Shaping a nanobody against a transglycosylase SLT domain protein

The target is a transglycosylase SLT domain-containing protein from Candidatus Sungbacteria, or possibly one domain of it. Every structure and binding effect described here is predicted by computation, not measured.

Target sequence: MDVKEFAERTAREAGLRPDLIQNLIRCESEWKLDAKGDNGASYGILQFKAPTFALFSKKYGLEDLEIENPYHQIELASLMIRDGYIIHWKNCGKKLGLIK

Starting nanobody: EVQLVESGGGLVQPGGSLRLSCTASGMTGDLINMGWYRQAPGNQRELAATIDSDDDSAYADSVKGRFTISRDKNTVYLQMNSLKPEDTAVYYCHLLLEGEDDDFKEYWGQGTQVTVSS

This is the structural model for those sequences.
Amino acid sequence: MDVKEFAERTAREAGLRPDLIQNLIRCESEWKLDAKGDNGASYGILQFKAPTFALFSKKYGLEDLEIENPYHQIELASLMIRDGYIIHWKNCGKKLGLIK
Amino acid sequence: EVQLVESGGGLVQPGGSLRLSCTASGMTGDLINMGWYRQAPGNQRELAATIDSDDDSAYADSVKGRFTISRDKNTVYLQMNSLKPEDTAVYYCHLLLEGEDDDFKEYWGQGTQVTVSS
């Protein structure tokens, strides 16, 4: 399954608008799987920071997830956004009208 | 402005213990997390342990059960027990704040050497 299709399906399964995660990915990384931002502190398609990824992976009982895997980033982000943690994408979230 | 002061590194035998500490001063935003990365020679810097503003913690698999992170306000501690030669690395304090311009701000300590050698 390609990454764009997975993002749409994963958003639907989390009860989100189907294009929400796709739009966030476009804003954060332009779909670059190995993007590095914030002087290397943010990584990947959804620009996760390692501590945030580790803390939330533990919160959801998904400690086998790997930050380098774009599908894992999409899966974890969908759970975070479903549960109100969109603030971790504050800049793009505001640009997309997801955060006030 | 923001300063991170680390201490506690050193030379220890296998099975020994060390306690790292890091104090942040001059913070100009809300704490997202604090923690410790480590970098062995020839390797990339990797997360070892992190703790957030609610004191929830997470660890790399390689240190689970041996390392304990804790926080007292702006000071983070890493209790490192049952140390192994593979724990030899430079340990960097890491601080993540929510900045004023909707950007997260990341700060790093100078690093402290931990050497575990028989």

Residues are numbered sequentially along each chain, not by an antibody scheme. The starting nanobody sits across a target helix, with Asn33, Tyr37, Leu47, Thr50 and Ala58 covering a patch formed by the target's Ala50, Pro51, Ala54 and Leu55. Its CDR3 loop reaches the target's Ala41, Lys49, His88 and Lys90, while framework Lys64 forms a salt bridge with target Glu63. Each mutant is made from, and compared with, the working design, meaning the best so far.

1. What happens when Asp103 to Asn turns a CDR3 acid into an amide? Result: The calculation strongly disfavors it. Asp103 only grazes target Asn91, yet the mutant has no reliable pose. The negative charge may matter, but so faint a contact does not explain the loss.

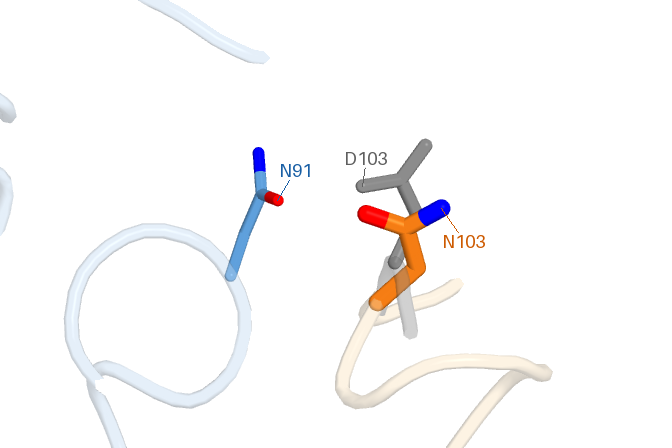
Asp103 to Asn, overlaid on the earlier pose near target Asn91, with the old side chain gray, the new one orange and target residues blue. Each close-up shows one of several predicted models, with close polar atoms joined by dashes; the discussion ignores those that don't recur across predictions.

2. How do Ile32 to Val in CDR1 and Asp56 to Ala in CDR2 fare together? Result: The pair is heavily disfavored. The original residues merely brush the target's His88 and Leu55, respectively, but with both shortened the model cannot place the nanobody with confidence. Neither replacement can be blamed individually.

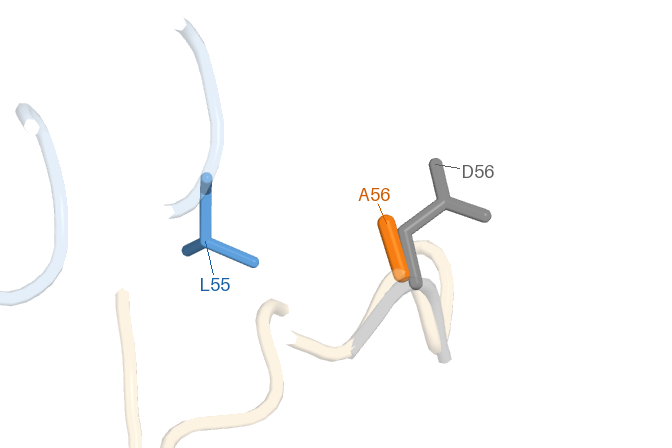
Asp56 to Ala, overlaid on the earlier pose beside target Leu55.

3. What does a charge reversal in CDR3, Glu106 to Lys, do? Result: It is disfavored by a wide margin. Glu106 rests against target Ala41, whereas the mutant finds no dependable pose. Target Lys49 is nearby and could plausibly repel another positive side chain.

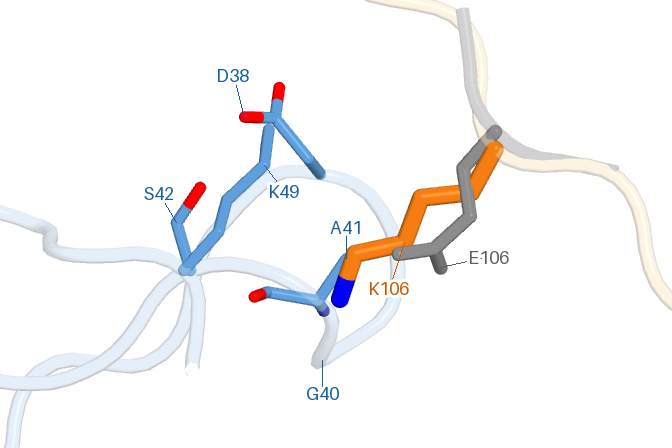
Glu106 to Lys, overlaid on the earlier pose near target Asp38, Ala41 and Lys49.

4. How does Phe104 to Met, also in CDR3, compare? Result: The calculation disfavors this mutant. Phe104 lies against the target's Lys49 and His88, and with methionine the pose becomes uncertain. A flat, rigid ring probably fills this space better than a flexible chain.

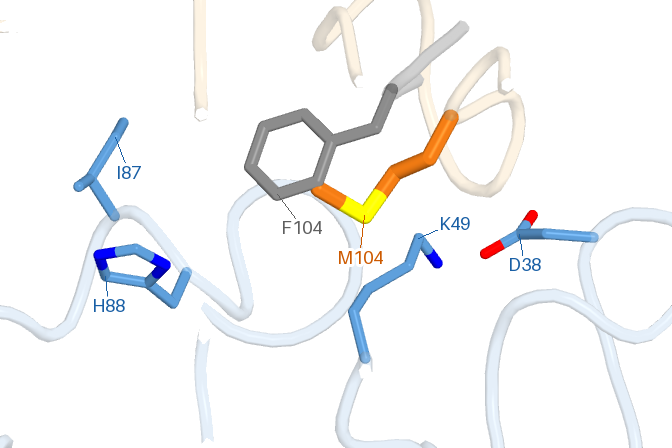
Phe104 to Met, with target Lys49, Ile87 and His88.

5. What follows from Thr50 to Ile in CDR2? Result: This replacement is disfavored. Thr50 nestles against the target's Pro51 and Leu55, and no convincing pose emerges with isoleucine. Although the patch is nonpolar, the fit may be too close for a larger side chain.

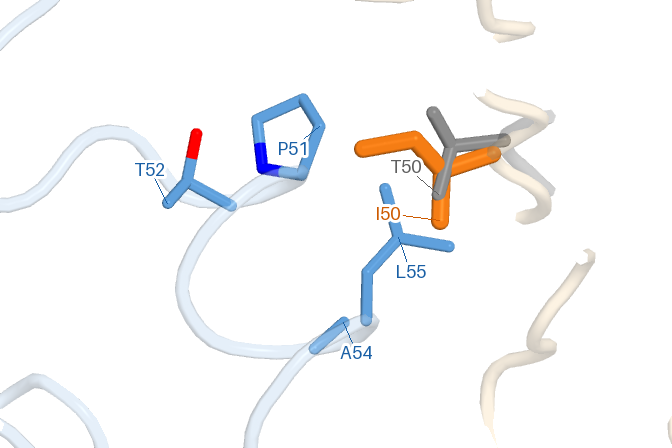
Thr50 to Ile, overlaid on the earlier pose by target Pro51 and Leu55.

6. How does the calculation treat Asp102 to Leu in CDR3? Result: It disfavors the mutant strongly. Asp102 leans on target Lys90 and forms a salt bridge with it. Leucine offers neither charge nor side-chain hydrogen bonds, which may be why the mutant's placement is unresolved.

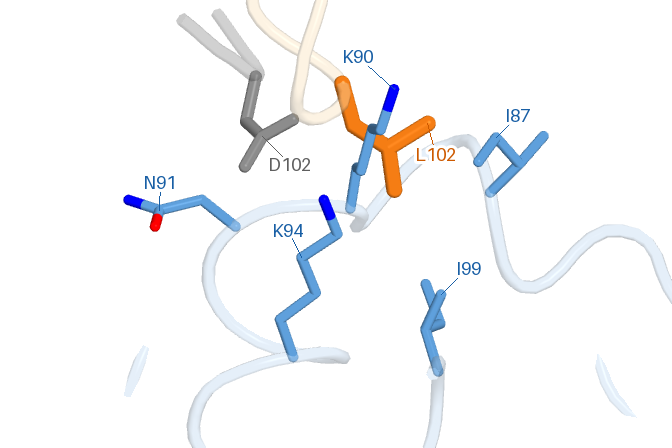
Asp102 to Leu, overlaid on the earlier pose near target Lys90, Asn91 and Lys94.

7. What is the effect of Leu96 to Phe, near the start of CDR3? Result: It is sharply disfavored. Leu96 sits against target Lys49, while the phenylalanine mutant yields no trustworthy pose. The ring may be the wrong shape for this space.

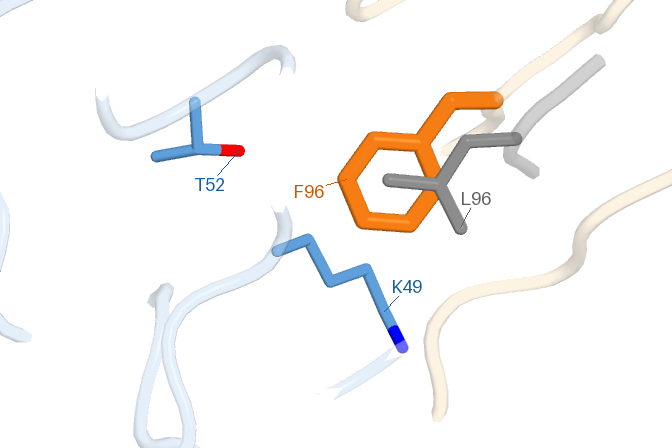
Leu96 to Phe, with target Lys49 and Thr52.

8. Where does Ser57 to Asn in CDR2 leave the design? Result: The calculation favors it. Ser57 hydrogen-bonds to target Lys58 through its backbone. Asparagine keeps that bond and adds one from its side chain, so its longer polar reach probably accounts for the gain. This mutant becomes the working design.

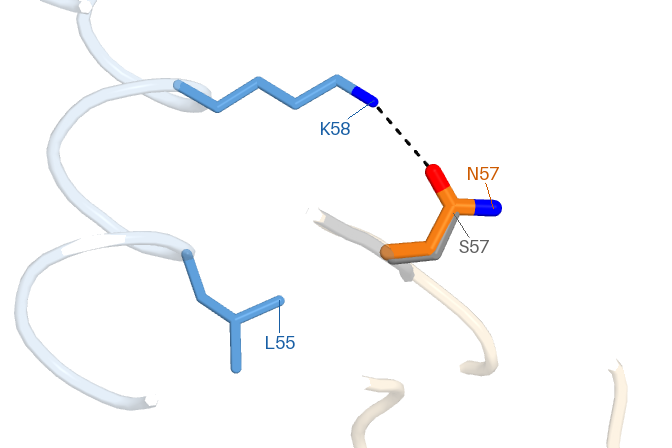
Ser57 to Asn, with target Leu55 and Lys58.

9. What comes of Leu96 to Trp in CDR3? Result: The mutant is disfavored. Tryptophan still presses on target Lys49, and the nanobody's Glu98 and Glu106 gain packing against the target's Lys90 and Lys49, respectively. However, nanobody Asn33 loses touch with target Leu55. Aromatic rings seem to suit this position poorly, though size alone cannot be the reason, since the smaller phenylalanine costs more.

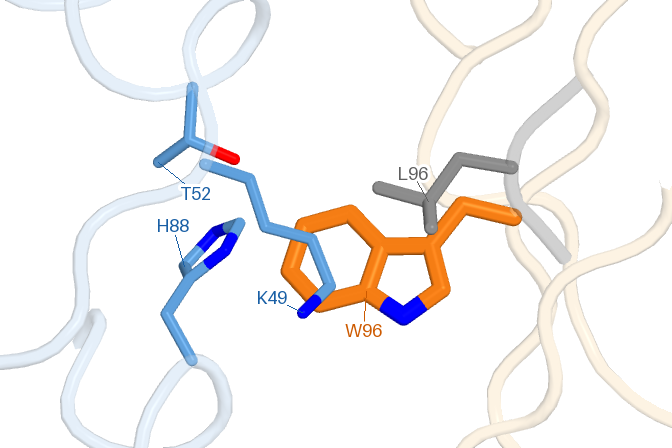
Leu96 to Trp, with target Lys49, Thr52 and His88.

10. How does Asp56 to Phe in CDR2 turn out? Result: It is favored by the calculation. Where aspartate hardly reaches target Leu55, the ring spreads over the target's Leu55, Lys58 and Lys59, and nanobody Asp52 gains a salt bridge to that Lys59. Lysine's long carbon stem can support a ring, but removing the aspartate may also contribute. Phe56 joins Asn57 in the working design.

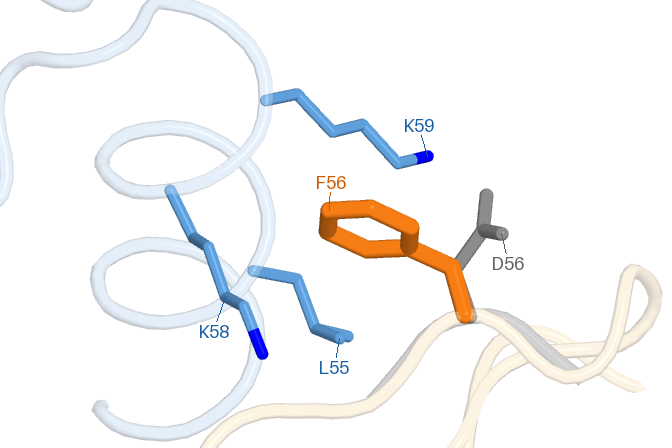
Asp56 to Phe, with target Leu55, Lys58 and Lys59.

11. What happens when Asp52 to Glu lengthens a CDR2 acid? Result: The calculation weighs heavily against it. Asp52 pairs with target Lys59, but glutamate leaves the pose in doubt despite carrying the same charge. The extra carbon may misplace the acid or crowd its neighbors.

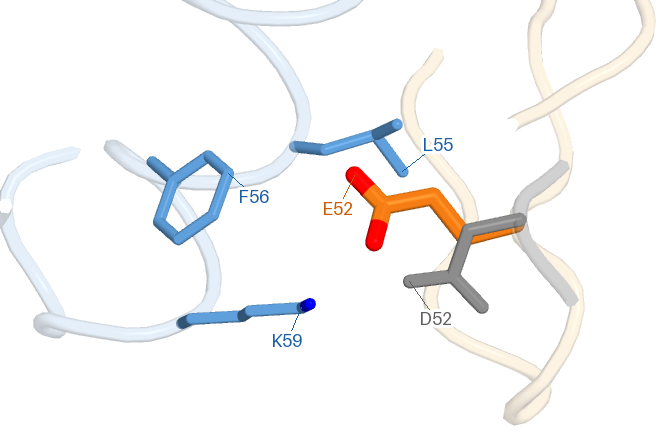
Asp52 to Glu, overlaid on the earlier pose near target Leu55, Phe56 and Lys59.

12. What does Asp103 to Arg do in CDR3? Result: It is strongly disfavored. Asp103 lies at the fringe of the target's Lys90 and Asn91, and arginine gives no settled pose. A long positive side chain may be unwelcome beside that lysine, and the asparagine mutant suggests that losing the acid is costly in itself.

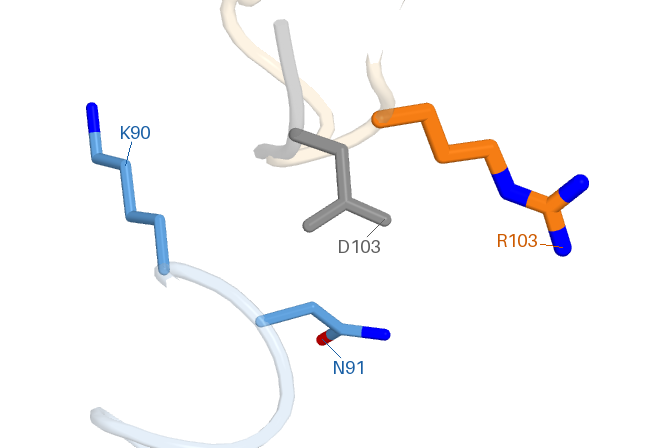
Asp103 to Arg, with target Lys90 and Asn91.

13. How does shortening a CDR3 acid, Glu98 to Asp, play out? Result: This mutant is favored. In the working design Glu98 has only glancing contact with the target's Ile87 and Lys90, whereas aspartate makes a salt bridge with Lys90. The shorter chain seems to place the charge better, even though a bridge between nanobody Glu106 and target Lys49 is lost. Asp98 is carried forward.

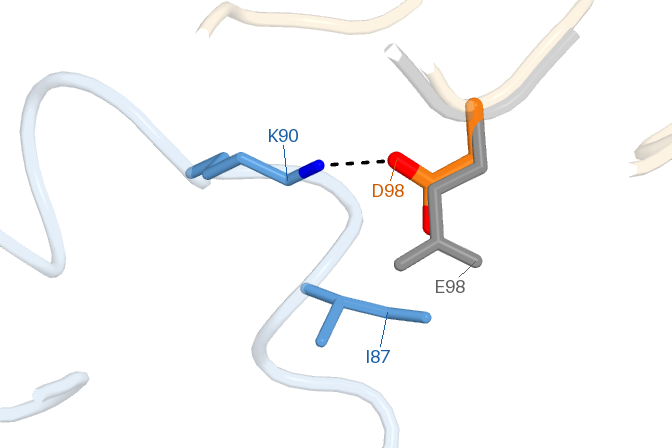
Glu98 to Asp, with target Ile87 and Lys90.

14. What about Asp103 to Ser in the same loop? Result: The calculation disfavors it. By now Asp103 is well engaged, hydrogen-bonding to the backbone of the target's Lys90 and Asn91 and to the Asn91 side chain, against which it also rests. Serine just skims Lys90. The acid's reach and charge appear to sustain a network that a small hydroxyl cannot.

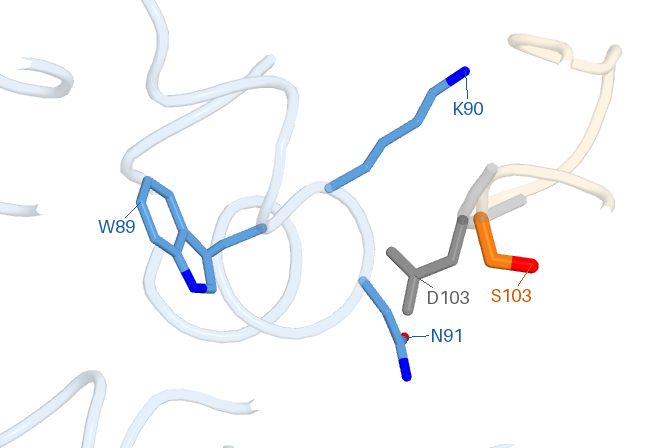
Asp103 to Ser, with target Trp89, Lys90 and Asn91.

15. How do Leu96 to Thr and Glu106 to Ser, both in CDR3, perform together? Result: The pair is favored by the calculation. Thr96 keeps leucine's contact with target Lys49. Glu106 also touches that lysine but lies close to the like-charged target Asp38, whereas Ser106 hydrogen-bonds to Asp38 through backbone and side chain. Elsewhere, nanobody Asn33 settles on target Pro51, and nanobody Glu100 and Asp102 gain hydrogen bonds to target Lys90 and Asn91, respectively. Relief of repulsion is a plausible cause, but neither replacement is tested alone. Both enter the working design.

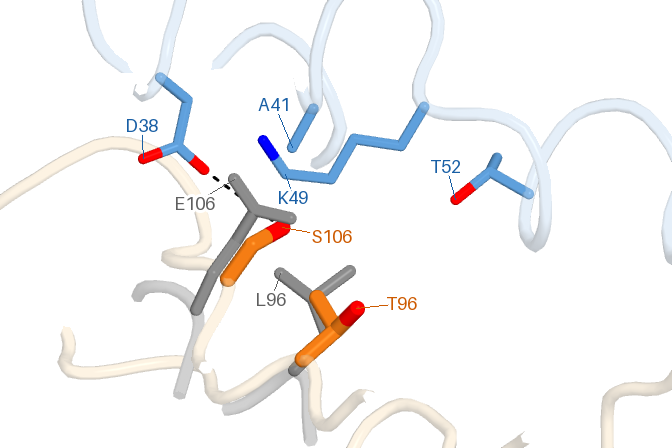
Leu96 to Thr and Glu106 to Ser, with target Asp38, Ala41, Lys49 and Thr52.

16. What results from combining Phe56 to Gly with Ala58 to Tyr in CDR2? Result: The combination is heavily disfavored. Phe56 covers the target's Leu55, Lys58 and Lys59, and Ala58 tucks against its Ala54 and Leu55. The mutant cannot be placed reliably. Glycine may loosen the loop or tyrosine may crowd the helix, and this pairing cannot separate the two.

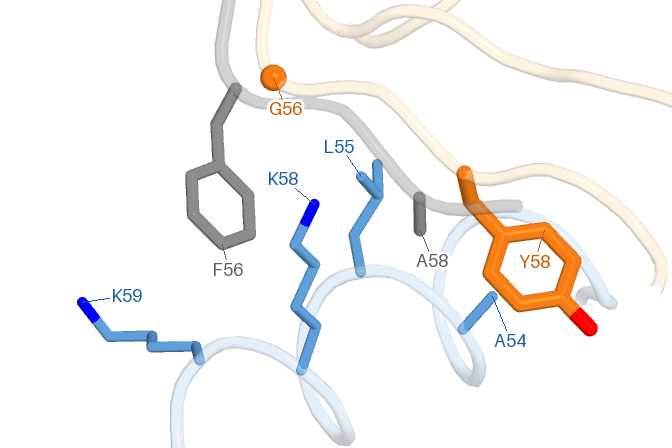
Phe56 to Gly and Ala58 to Tyr, with target Ala54, Leu55, Lys58 and Lys59.

17. How does Phe56 to Ser compare? Result: The calculation is about neutral. Serine trades the ring's broad contact for a light touch on target Leu55, and the bridge from nanobody Asp52 to target Lys59 disappears. The contacts do not explain why this costs so little, but the ring is evidently dispensable in the model. The working design keeps Phe56.

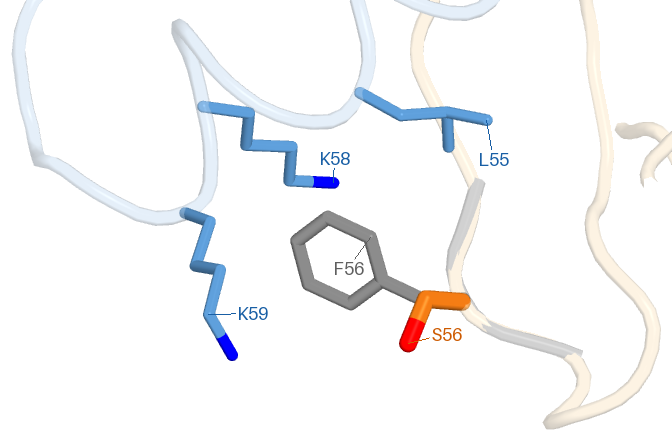
Phe56 to Ser, with target Leu55, Lys58 and Lys59.

18. And Phe56 to Gly on its own? Result: It is disfavored by a large margin. The nanobody adopts a different pose, in which Gly56 leaves the target's Leu55, Lys58 and Lys59 and only grazes its Ile87 and His88. Since serine is tolerated, backbone flexibility is a likelier cause than the missing ring. Glycine alone could thus account for mutant 16, leaving the tyrosine's effect unknown.

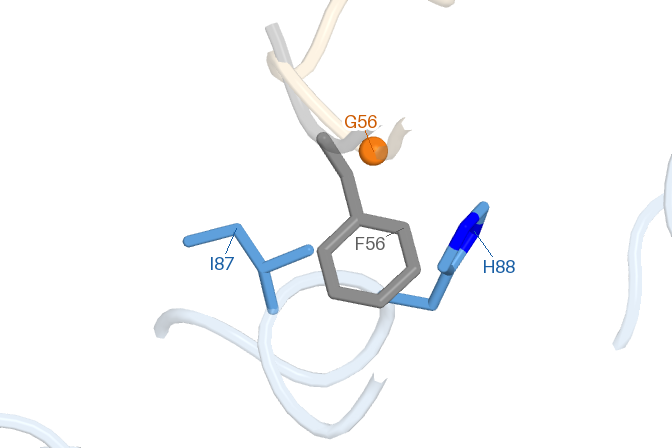
Phe56 to Gly, with the old nanobody overlaid on the new pose near target Ile87 and His88.

19. What does Thr50 to Asn bring to CDR2? Result: The calculation strongly disfavors it. Threonine's fit against the target's Pro51 and Leu55 gives way to an uncertain pose. Taken with the isoleucine mutant, this suggests that the spot needs a compact side chain, and that a polar amide suits it even less than extra hydrocarbon.

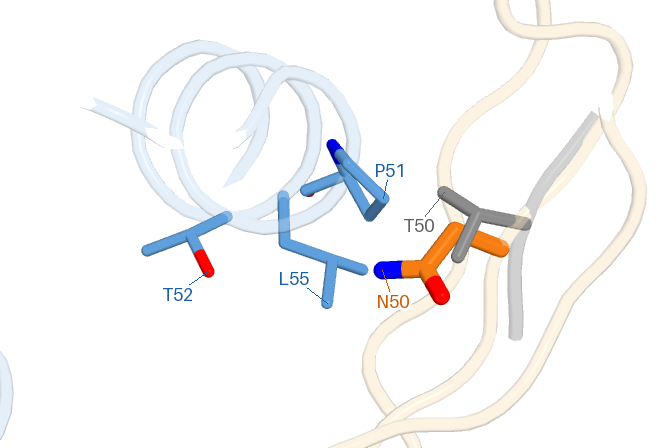
Thr50 to Asn, with target Pro51, Thr52 and Leu55.

The best design overall is mutant 15, which carries Asp56 to Phe, Ser57 to Asn, Leu96 to Thr, Glu98 to Asp and Glu106 to Ser. The calculation favors it greatly over the start and models its interface with confidence.

Final nanobody: EVQLVESGGGLVQPGGSLRLSCTASGMTGDLINMGWYRQAPGNQRELAATIDSDDFNAYADSVKGRFTISRDKNTVYLQMNSLKPEDTAVYYCHLTLDGEDDDFKSYWGQGTQVTVSS

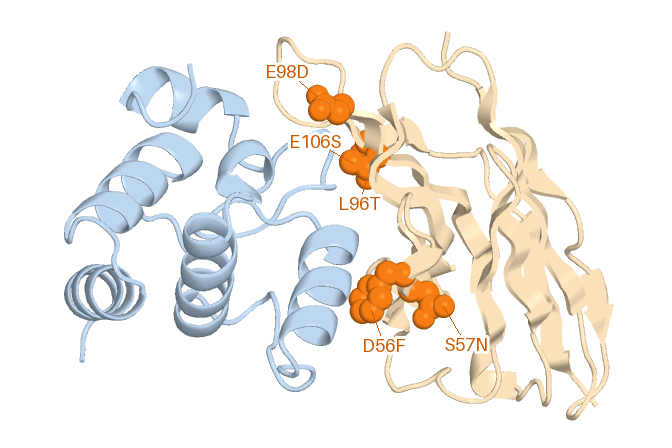
The final complex, with the target pale blue, the nanobody pale orange and side chains that differ from the start as orange spheres.

What does this target want from a binder? Over its Ala50, Pro51, Ala54 and Leu55, the predictions favor a close fit, supplied by the nanobody's Tyr37, Leu47, Ala58 and compact Thr50. Beside the target's Lys58 and Lys59, they favor a hydrogen-bonding Asn57, a short acid at binder position 52, and phenylalanine or serine at 56.

Around the target's Lys90 and Asn91, the predictions favor aspartates at binder positions 98, 102 and 103, even though the last ends up near target Glu28. They also favor the ring of nanobody Phe104 against target Ile87 and His88 and, as a pair, the small polar Thr96 and Ser106 facing target Lys49 and Asp38.

The binder changes to avoid, by these predictions, are aromatic rings at 96, glycine at 56, larger side chains at 50, a longer acid at 52, methionine at 104, lysine at 106 and loss of the acid at 102 or 103.